# Antibody variants against a YCII-related protein

The target is a YCII-related domain-containing protein from Auriculariales, possibly just one domain of it.

Target sequence: MSLPPVTNYLVVAYDVPDSKRPVHREEHLAGAKAAHDDGRLPVAGAMFDEGATKMIGSTMLFKAESLEAVRKIIESDPYYINGVWDKERITILPFFRGY

Starting antibody Fv, numbered sequentially along each chain: VH: QVQLQESGPGLVKPSETLSLTCTVSGGPVLKSFTRAGWIRQPPGKGLEWIGSINFNRYLMYNPSLKSRVTISVDTSKNQFSLKMNSMTAADTAVYYCARIENIFSEDSEEGFYIVIAYWGQGTLVTVSS VL: QSALTQPPSVSGAPGQRVAISCTGSSANLGDDSYLHWYQQLPRTAPKLLIYGGSKRASGVPDRFSGSQSGTSASLVITGLQPEDEADYFCQSFDSNRDVFVFGTGTKVTVL

Folding the sequences together gives this model.
Amino acid sequence: MSLPPVTNYLVVAYDVPDSKRPVHREEHLAGAKAAHDDGRLPVAGAMFDEGATKMIGSTMLFKAESLEAVRKIIESDPYYINGVWDKERITILPFFRGY
Amino acid sequence: QVQLQESGPGLVKPSETLSLTCTVSGGPVLKSFTRAGWIRQPPGKGLEWIGSINFNRYLMYNPSLKSRVTISVDTSKNQFSLKMNSMTAADTAVYYCARIENIFSEDSEEGFYIVIAYWGQGTLVTVSS
Amino acid sequence: QSALTQPPSVSGAPGQRVAISCTGSSANLGDDSYLHWYQQLPRTAPKLLIYGGSKRASGVPDRFSGSQSGTSASLVITGLQPEDEADYFCQSFDSNRDVFVFGTGTKVTVL
């Protein structure tokens, strides 16, 4: 049986205003680091405001078997669970990685 | 290694405009996640942040000074500048240019720090009639 | 504009230990602001000493140490030396107001 095919999925998630991102950062980064080390999260980082003084969201590139698999990962993230991310401003889309 | 040096007049008349320039050597005037900023210290007193311009040309000014202050950068000369209008005796101070940096920790628990990593030598500006 | 609170002065004999406090509040600093320390020798510019509450800047001797709990920080100098006589400032960035906040400053005198 061959392994299931995987696709890249881009996630952009904006924070709620005045989010408690710092409170939950350690838990979030622990999960992100584990996924990165497993090769399932090749790119992840925080987005900054124009002044570069505040983190205002997250960008992640997942390798996954489906969009639903990525959605489950996002919905289990400490930032989702604890209301750091604005649940109305999360985008998950298939992504063709040219590099 | 990055070094900063202020230049400009040491004496300014009341109501006139202060104009200072900071020359940066040992690296670019702005690099990713850095700011070029100005800080002053009245004689025998504490430090007061004036303002900064970051690598995206985003300006941040001390609200108490914002109406009088303009900060700009000239990447071709590797310099940045301060103009402060309507000078009074209360503005007499040592003026420092500074490089402000976001430091990103390898320790994932800490996030990042915003620090004043490098300071110029300072230049005394006296406002006197 | 609020400042971070520091004692105006501390003193010690050579070889002794001195501690400098720096106290802010979440209303003045933001919820997760870190405190940083600068040494200003007489008639010189400040120099970064400790950042992130406890990390020494490059070239800073290990007799300088910092700690932070919440919005309160402490700078400790052990083995006090005559060249440590200086003004010491803490600093944070208040991300709610987008301003740099400095401490009131502490003069360290070596007796």
């Amino acid at each position: 049986m061959s392994l299931p095919p995987v696709t890249n999925y881009l996630v952009v998630a904006y924070d709620v205003p005045d989010s408690k991102r710092p409170v939950h950062r350690e838990e979030h980064l622990a999960g992100a680091k584990a996924a990165h080390d497993d090769g399932r999260l090749p790119v992840a980082g925080a987005m900054f405001d124009e002044g570069a003084t505040k983190m205002i969201g997250s960008t992640m590139l997942f390798k996954a078997e489906s969009l639903e698999a990525v959605r489950k990962i996002i919905e289990s993230d400490p930032y989702y669970i604890n209301g750091v991310w604005d649940k109305e401003r999360i985008t998950i889309l298939p992504f063709f990685r040219g590099y | 290694q990055v070094q900063l040096q202020e230049s400009g007049p040491g004496l300014v008349k009341p109501s006139e405009t202060l104009s200072l320039t900071c020359t940066v050597s040992g690296g670019p005037v702005l690099k990713s996640f850095t700011r070029a900023g100005w800080i002053r210290q009245p004689p025998g007193k504490g430090l007061e942040w004036i303002g900064s311009i970051n690598f995206n040309r985003y300006l941040m000014y001390n609200p108490s000074l914002k109406s009088r202050v303009t900060i700009s950068v000239d990447t071709s000369k590797n310099q940045f500048s301060l103009k402060m209008n309507s000078m009074t005796a209360a503005d007499t101070a040592v003026y420092y240019c500074a490089r402000i940096e976001n430091i990103f920790s390898e320790d994932s628990e800490e996030g990042f720090y915003i620090v004043i990593a490098y300071w110029g030598q300072g230049t005394l500006v006296t406002v006197s009639s | 504009q609020s400042a971070l609170t520091q004692p105006p002065s501390v003193s010690g004999a050579p070889g002794q230990r001195v501690a400098i406090s720096c106290t802010g509040s979440s209303a003045n600093l933001g919820d997760d602001s870190y405190l940083h320390w600068y040494q200003q020798l007489p008639r010189t510019a400040p120099k970064l000493l400790i950042y992130g509450g406890s990390k020494r800047a490059s070239g800073v001797p290990d007799r300088f140490s910092g700690s932070q709990s919440g919005t309160s920080a402490s700078l400790v100098i052990t083995g006090l030396q005559p060249e440590d006589e200086a003004d010491y400032f803490c600093q944070s960035f208040d991300s709610n107001r987008d301003v740099f906040v400095f401490g009131t400053g502490t003069k360290v005198t070596v007796l």

All structures and binding changes here are computed by a model that rates predicted interfaces, and none is measured.

1. Problem: What happens with heavy-chain G111→P/F112→A and light-chain D98→N? In CDR-H3, F112 packs against target F48, T53 and M55, while G111 only grazes R25. D98 brushes target T53. Solution: Predicted affinity decreases. A112 makes only faint contact, and heavy-chain F104 loses target F48. P111 reaches F48 and heavy-chain E110 gains a salt bridge to target R21, but these apparently cannot make up for the lost aromatic packing.

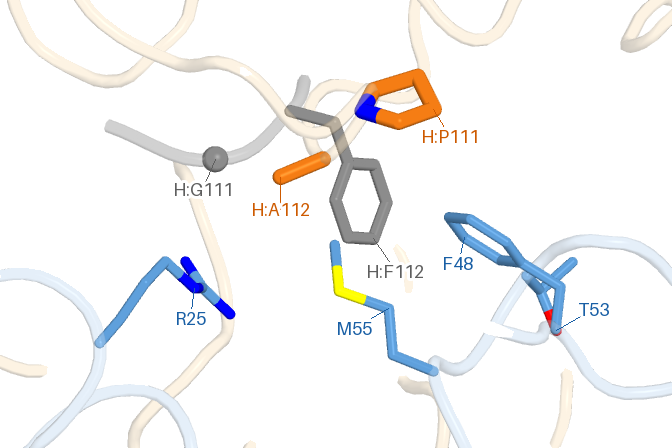
Heavy-chain F112→A/G111→P near target R25, F48, T53 and M55, with old side chains gray, new ones orange and target residues blue. Each close-up shows one of several predicted models, with close polar atoms joined by dashes; some don't hold up in repeat predictions, and the text doesn't count them.

2. Problem: How does heavy-chain Y58→M/M60→T fare with light-chain D32→M? In CDR-H2, Y58 lies against target E50 and G51, and M60 against T53. D32 rests on target P22. Solution: The variant is far inferior by the score. Both new methionines keep the old contacts, but the shorter T60 lets go of T53. Heavy-chain R35 and N54 lose backbone hydrogen bonds to target A52 and G51, suggesting a looser hold on this target loop.

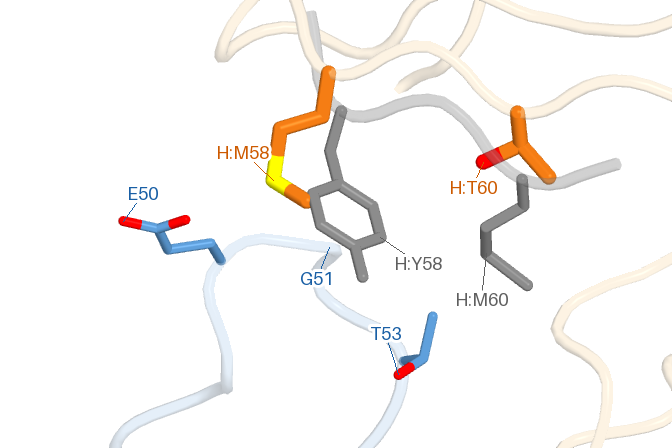
Heavy-chain Y58→M/M60→T beside target E50, G51 and T53.

3. Problem: What does heavy-chain R35→Y/I103→K/F112→V do? R35, in CDR-H1, hydrogen-bonds to the backbone of target G51 and A52. I103 has no stable target contact, and F112 covers F48, T53 and M55. Solution: By the model, this variant is less likely to bind. Y35 preserves the hydrogen bonds and adds packing on T53, while K103 stays off the target. V112 loses T53, so its shorter reach is one plausible cost.

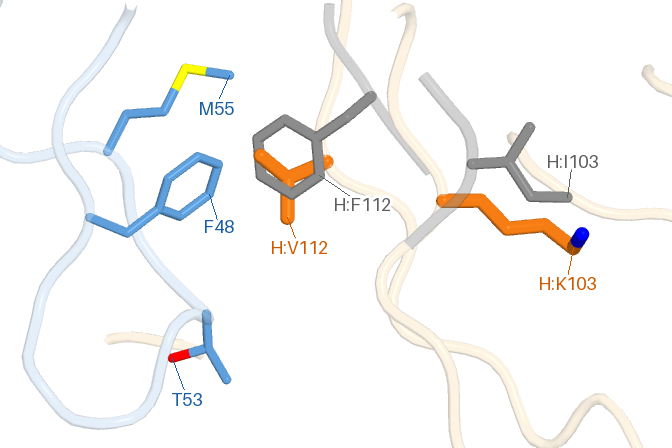
Heavy-chain F112→V/I103→K with target F48, T53 and M55.

4. Problem: What follows from heavy-chain F33→I/R35→V and light-chain D32→N? F33 packs against target F48 and A52, R35 bonds to the G51 and A52 backbone, and D32 touches P22. Solution: Predicted affinity decreases sharply. The model cannot place the antibody reliably, so there are no new contacts to read. Removing a ring and a hydrogen-bond donor from CDR-H1 together may be too disruptive.

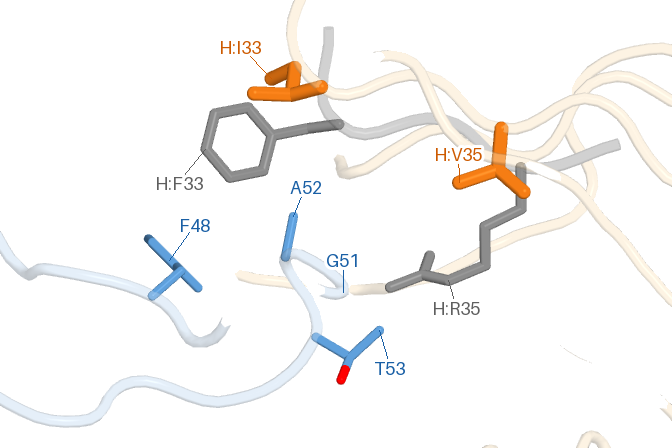
Heavy-chain F33→I/R35→V near target F48, G51, A52 and T53.

5. Problem: How does the interface respond to heavy-chain M60→L/I114→F and light-chain D32→G? M60 and I114 both press on target T53, and D32 on P22. Solution: By the score, the result is much inferior. F114 retains T53, but L60 and G32 hardly reach their partners. Heavy-chain R35 and N102 lose their bonds to target A52, and F104 loses target F48, perhaps because the bulkier ring displaces the target loop. New salt bridges from heavy-chain E110 to target R21 and R25 do not rescue the variant.

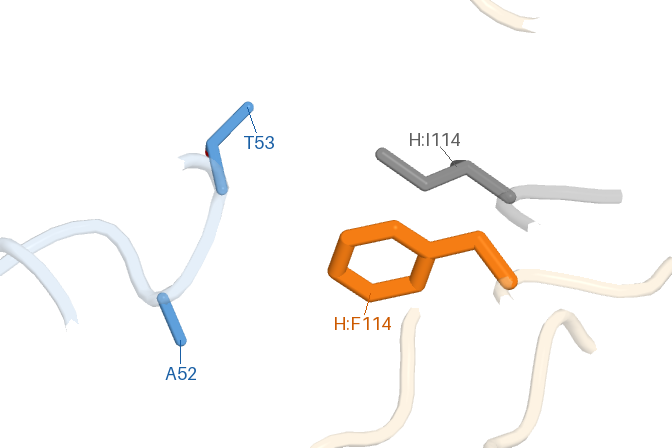
Heavy-chain I114→F beside target A52 and T53.

6. Problem: What do three leucines bring, in heavy-chain F55→L/F112→L and light-chain S95→L? F55 sits on target A52 and F112 on F48, T53 and M55, while S95 has no lasting contact. Solution: The model finds binding much less likely and offers no dependable arrangement of the complex. Leucine remains hydrophobic but lacks phenylalanine's broad, flat face, which may matter at either heavy-chain site.

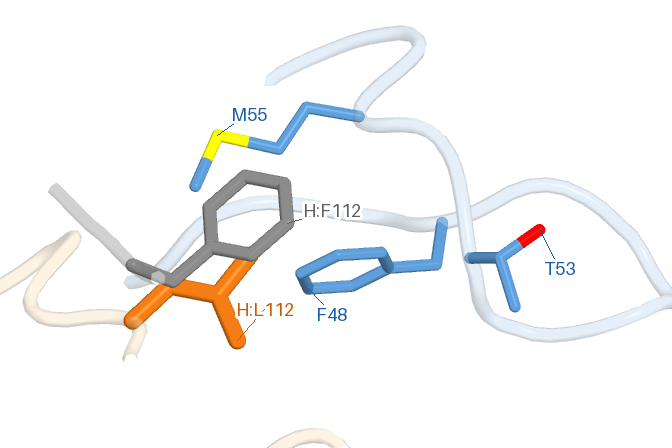
Heavy-chain F112→L with target F48, T53 and M55.

7. Problem: What is the effect of heavy-chain F33→Y/S108→I/G111→Q? F33 contacts target F48 and A52, S108 meets the helix residue L29, and G111 skims R25. Solution: Predicted affinity increases, making this the best design so far, and all three swaps carry forward. Y33 keeps the ring's contacts, Q111 still only skims R25, and I108 leaves the target. Heavy-chain E110 now packs on L29, although light-chain D98 comes close to the like-charged target D49. CDR-H3 may sit better against the helix, but the contacts do not clearly explain the gain.

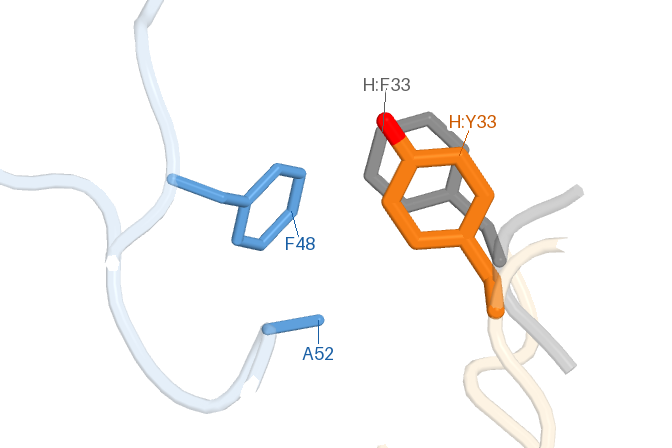
Heavy-chain F33→Y beside target F48 and A52.

8. Problem: How does heavy-chain Y33→G/R35→Y/E110→D compare with the best design so far? Y33 packs on target F48 and A52, R35 bonds to the G51 and A52 backbone, and E110 lies against L29 and M55. Solution: It is far inferior by the score, and its position on the target is uncertain. Glycine removes the ring entirely and aspartate shortens the acid's reach, so lost packing is a reasonable guess.

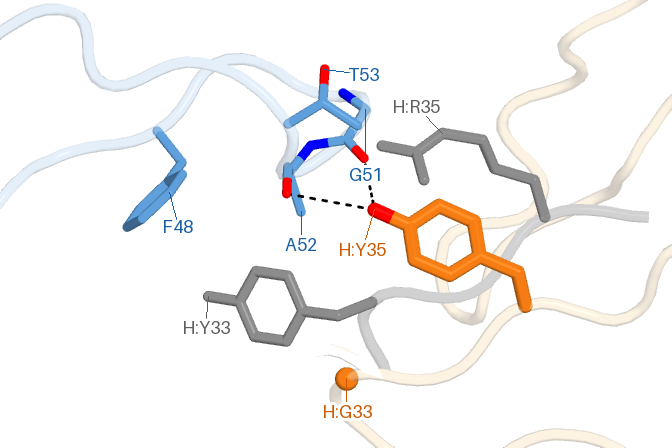
Heavy-chain R35→Y/Y33→G near target F48, G51, A52 and T53.

9. Problem: What comes of heavy-chain R35→K/F104→W/F112→Y, which keeps the charge and both aromatics? R35 bonds to the backbone of target G51 and A52. F104 and F112 share F48, with F112 also on T53 and M55. Solution: A large decrease in predicted affinity follows. K35 and Y112 hydrogen-bond to T53, and W104 adds M55. However, heavy-chain N54, Y58 and M60 lose contacts with target E50, G51 and T53, respectively. The larger rings may push the target loop away from CDR-H2.

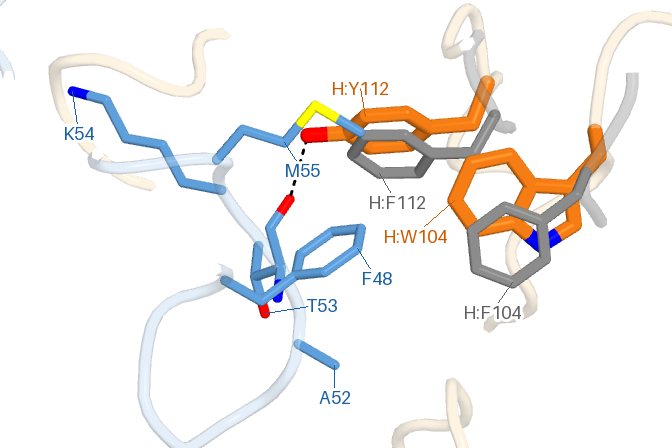
Heavy-chain F112→Y/F104→W with target F48, A52, T53, K54 and M55.

10. Problem: What about heavy-chain Y58→M/F112→W with light-chain D98→N? Y58 covers target E50 and G51, F112 covers F48, T53 and M55, and D98 sits near the acidic D49. Solution: Binding becomes far less likely, by the model. N98 removes the like-charge pairing, but M58 loses G51 and W112 trades T53 for K54. Heavy-chain N54 loses its backbone bonds to E50 and G51, and M60 slips off T53. Despite small gains elsewhere, CDR-H2 again appears to lose its grip.

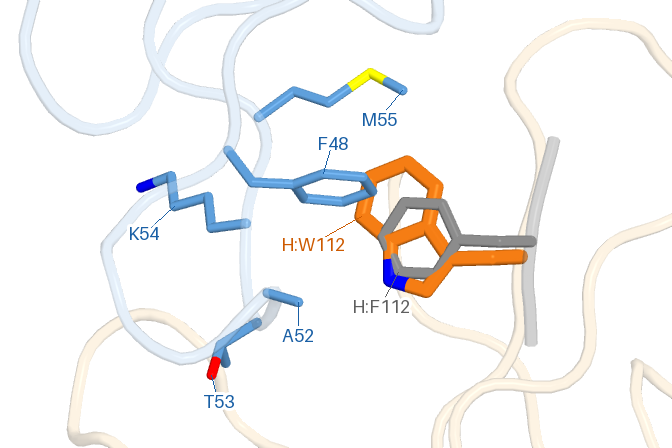
Heavy-chain F112→W among target F48, A52, T53, K54 and M55.

11. Problem: Where does heavy-chain Y58→N/M60→Q/Q111→Y lead? Y58 and M60 pack along the target loop at E50, G51 and T53, while Q111 has only a glancing contact with R25. Solution: The score marks this variant as far inferior, and no trustworthy complex emerges. Polar amides may be poor substitutes for the two CDR-H2 packing residues, though Y111 could also contribute.

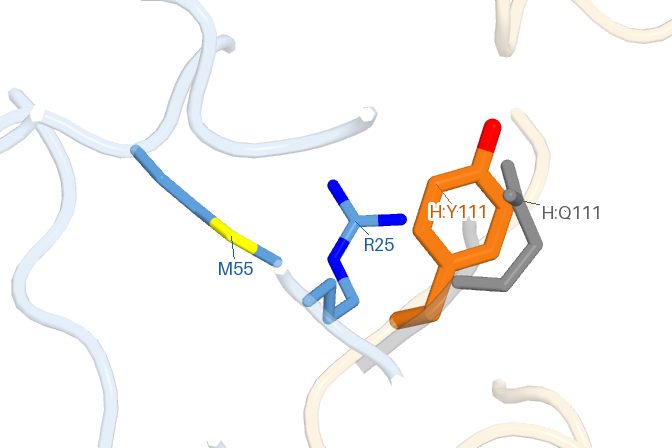
Heavy-chain Q111→Y near target R25 and M55.

12. Problem: What happens when only the light chain changes, with D31→K/F93→M/S95→P? D31 now has no stable target contact. In CDR-L3, F93 packs on target T53 and S95 brushes K54. Solution: Predicted affinity decreases steeply, and the model settles on no reliable placement. Losing the ring, constraining the backbone with proline or reversing the charge could each be responsible.

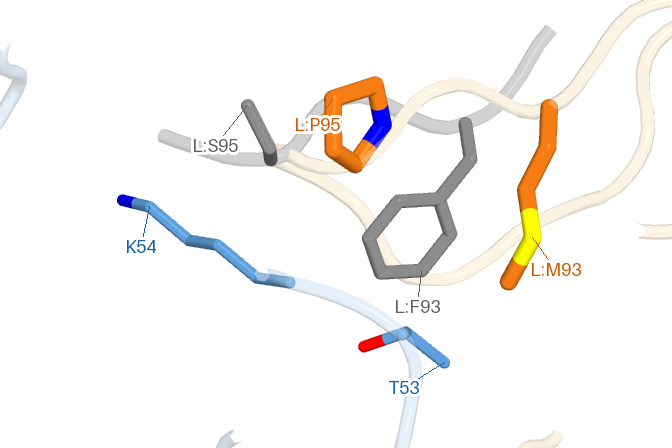
Light-chain F93→M/S95→P beside target T53 and K54.

13. Problem: How does heavy-chain R35→D/Y58→F/I114→A perform? All three positions face the same target loop, with R35 at the G51 and A52 backbone, Y58 at E50 and G51, and I114 at T53. Solution: By the model, it is much less likely to bind, and the binding geometry is unresolved. An acid near a loop carrying D49 and E50 may be unfavorable, as may losing the Y58 hydroxyl or the bulk of I114.

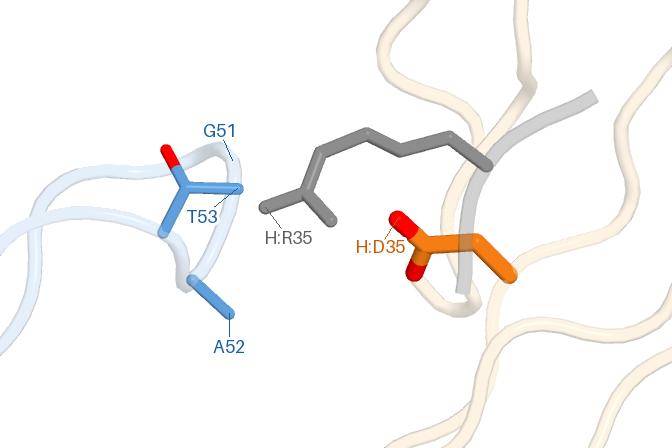
Heavy-chain R35→D near target G51, A52 and T53.

14. Problem: What results from heavy-chain Y58→R/E110→Y and light-chain N96→Y? Y58 rests on target E50 and G51, E110 on L29 and M55, and N96 just reaches D18. Solution: Predicted affinity decreases greatly, leaving no credible structure to inspect. Arginine might seem a natural partner for E50, but it may not reproduce the tyrosine's packing. The variant also removes an acid from beside target R21 and R25.

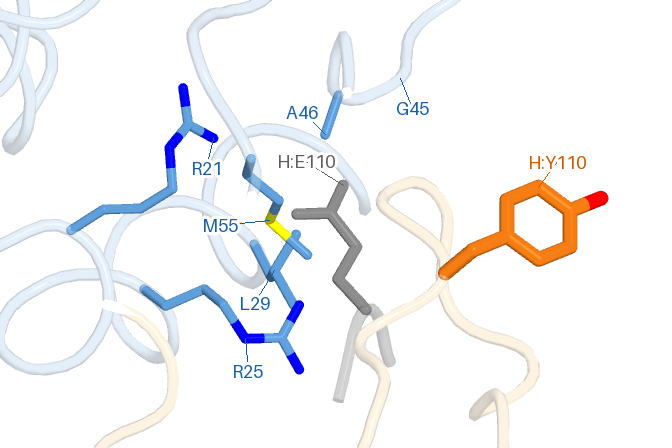
Heavy-chain E110→Y with target R21, R25, L29, G45, A46 and M55.

15. Problem: What do heavy-chain R35→Q/E109→L and light-chain D32→A change? R35 bonds to the backbone of target G51 and A52, and E109 grazes R25 and L29. D32 packs on target P22 and now forms a salt bridge with R25. Solution: This variant is superior by the score, and all three swaps are kept. Q35 merely brushes T53 and A32 leaves the target, so the old contacts are dispensable in this combination. L109 packs on L29, while heavy-chain E110 gains packing and a salt bridge with R25. A better match to the helix plausibly outweighs the losses, though no swap is tested alone.

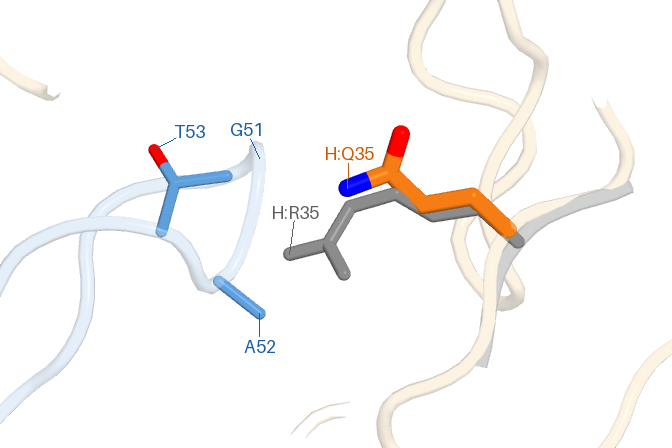
Heavy-chain R35→Q beside target G51, A52 and T53.

Variant 15 is the best overall, carrying heavy-chain F33→Y/R35→Q/S108→I/E109→L/G111→Q and light-chain D32→A. It is far superior to the start by the score, with a moderately confident predicted interface.

Final sequence: VH: QVQLQESGPGLVKPSETLSLTCTVSGGPVLKSYTQAGWIRQPPGKGLEWIGSINFNRYLMYNPSLKSRVTISVDTSKNQFSLKMNSMTAADTAVYYCARIENIFSEDILEQFYIVIAYWGQGTLVTVSS VL: QSALTQPPSVSGAPGQRVAISCTGSSANLGDASYLHWYQQLPRTAPKLLIYGGSKRASGVPDRFSGSQSGTSASLVITGLQPEDEADYFCQSFDSNRDVFVFGTGTKVTVL

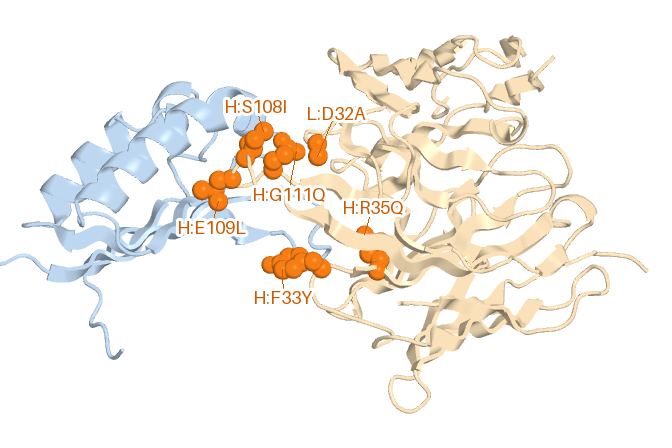
The final complex, with the target pale blue, the antibody pale orange and side chains that differ from the start as orange spheres.

For this target, the predictions favor a close hold on F48 and the loop from E50 to M55. Heavy-chain N54, N56 and N102 supply amides that hydrogen-bond to the loop's backbone. Aromatics at heavy-chain 33, 104 and 112 cover target F48, while heavy-chain F55 and Y58 line the loop. Hydrophobic heavy-chain M60, F112 and I114 and light-chain F93 surround target T53.

At the target helix, the favored design puts a leucine at heavy-chain 109 against L29 and a glutamate at 110 against R21 and R25. Those salt bridges also appear in a much inferior variant, so they seem to complement the loop contacts rather than replace them.

The predictions argue against swapping heavy-chain Y58, M60 or F112, whether for smaller side chains or, at 112, larger rings. They also discourage removing the ring at heavy-chain 33 or gaining new contacts at the expense of CDR-H2. Since every variant combines swaps, these preferences remain inferences.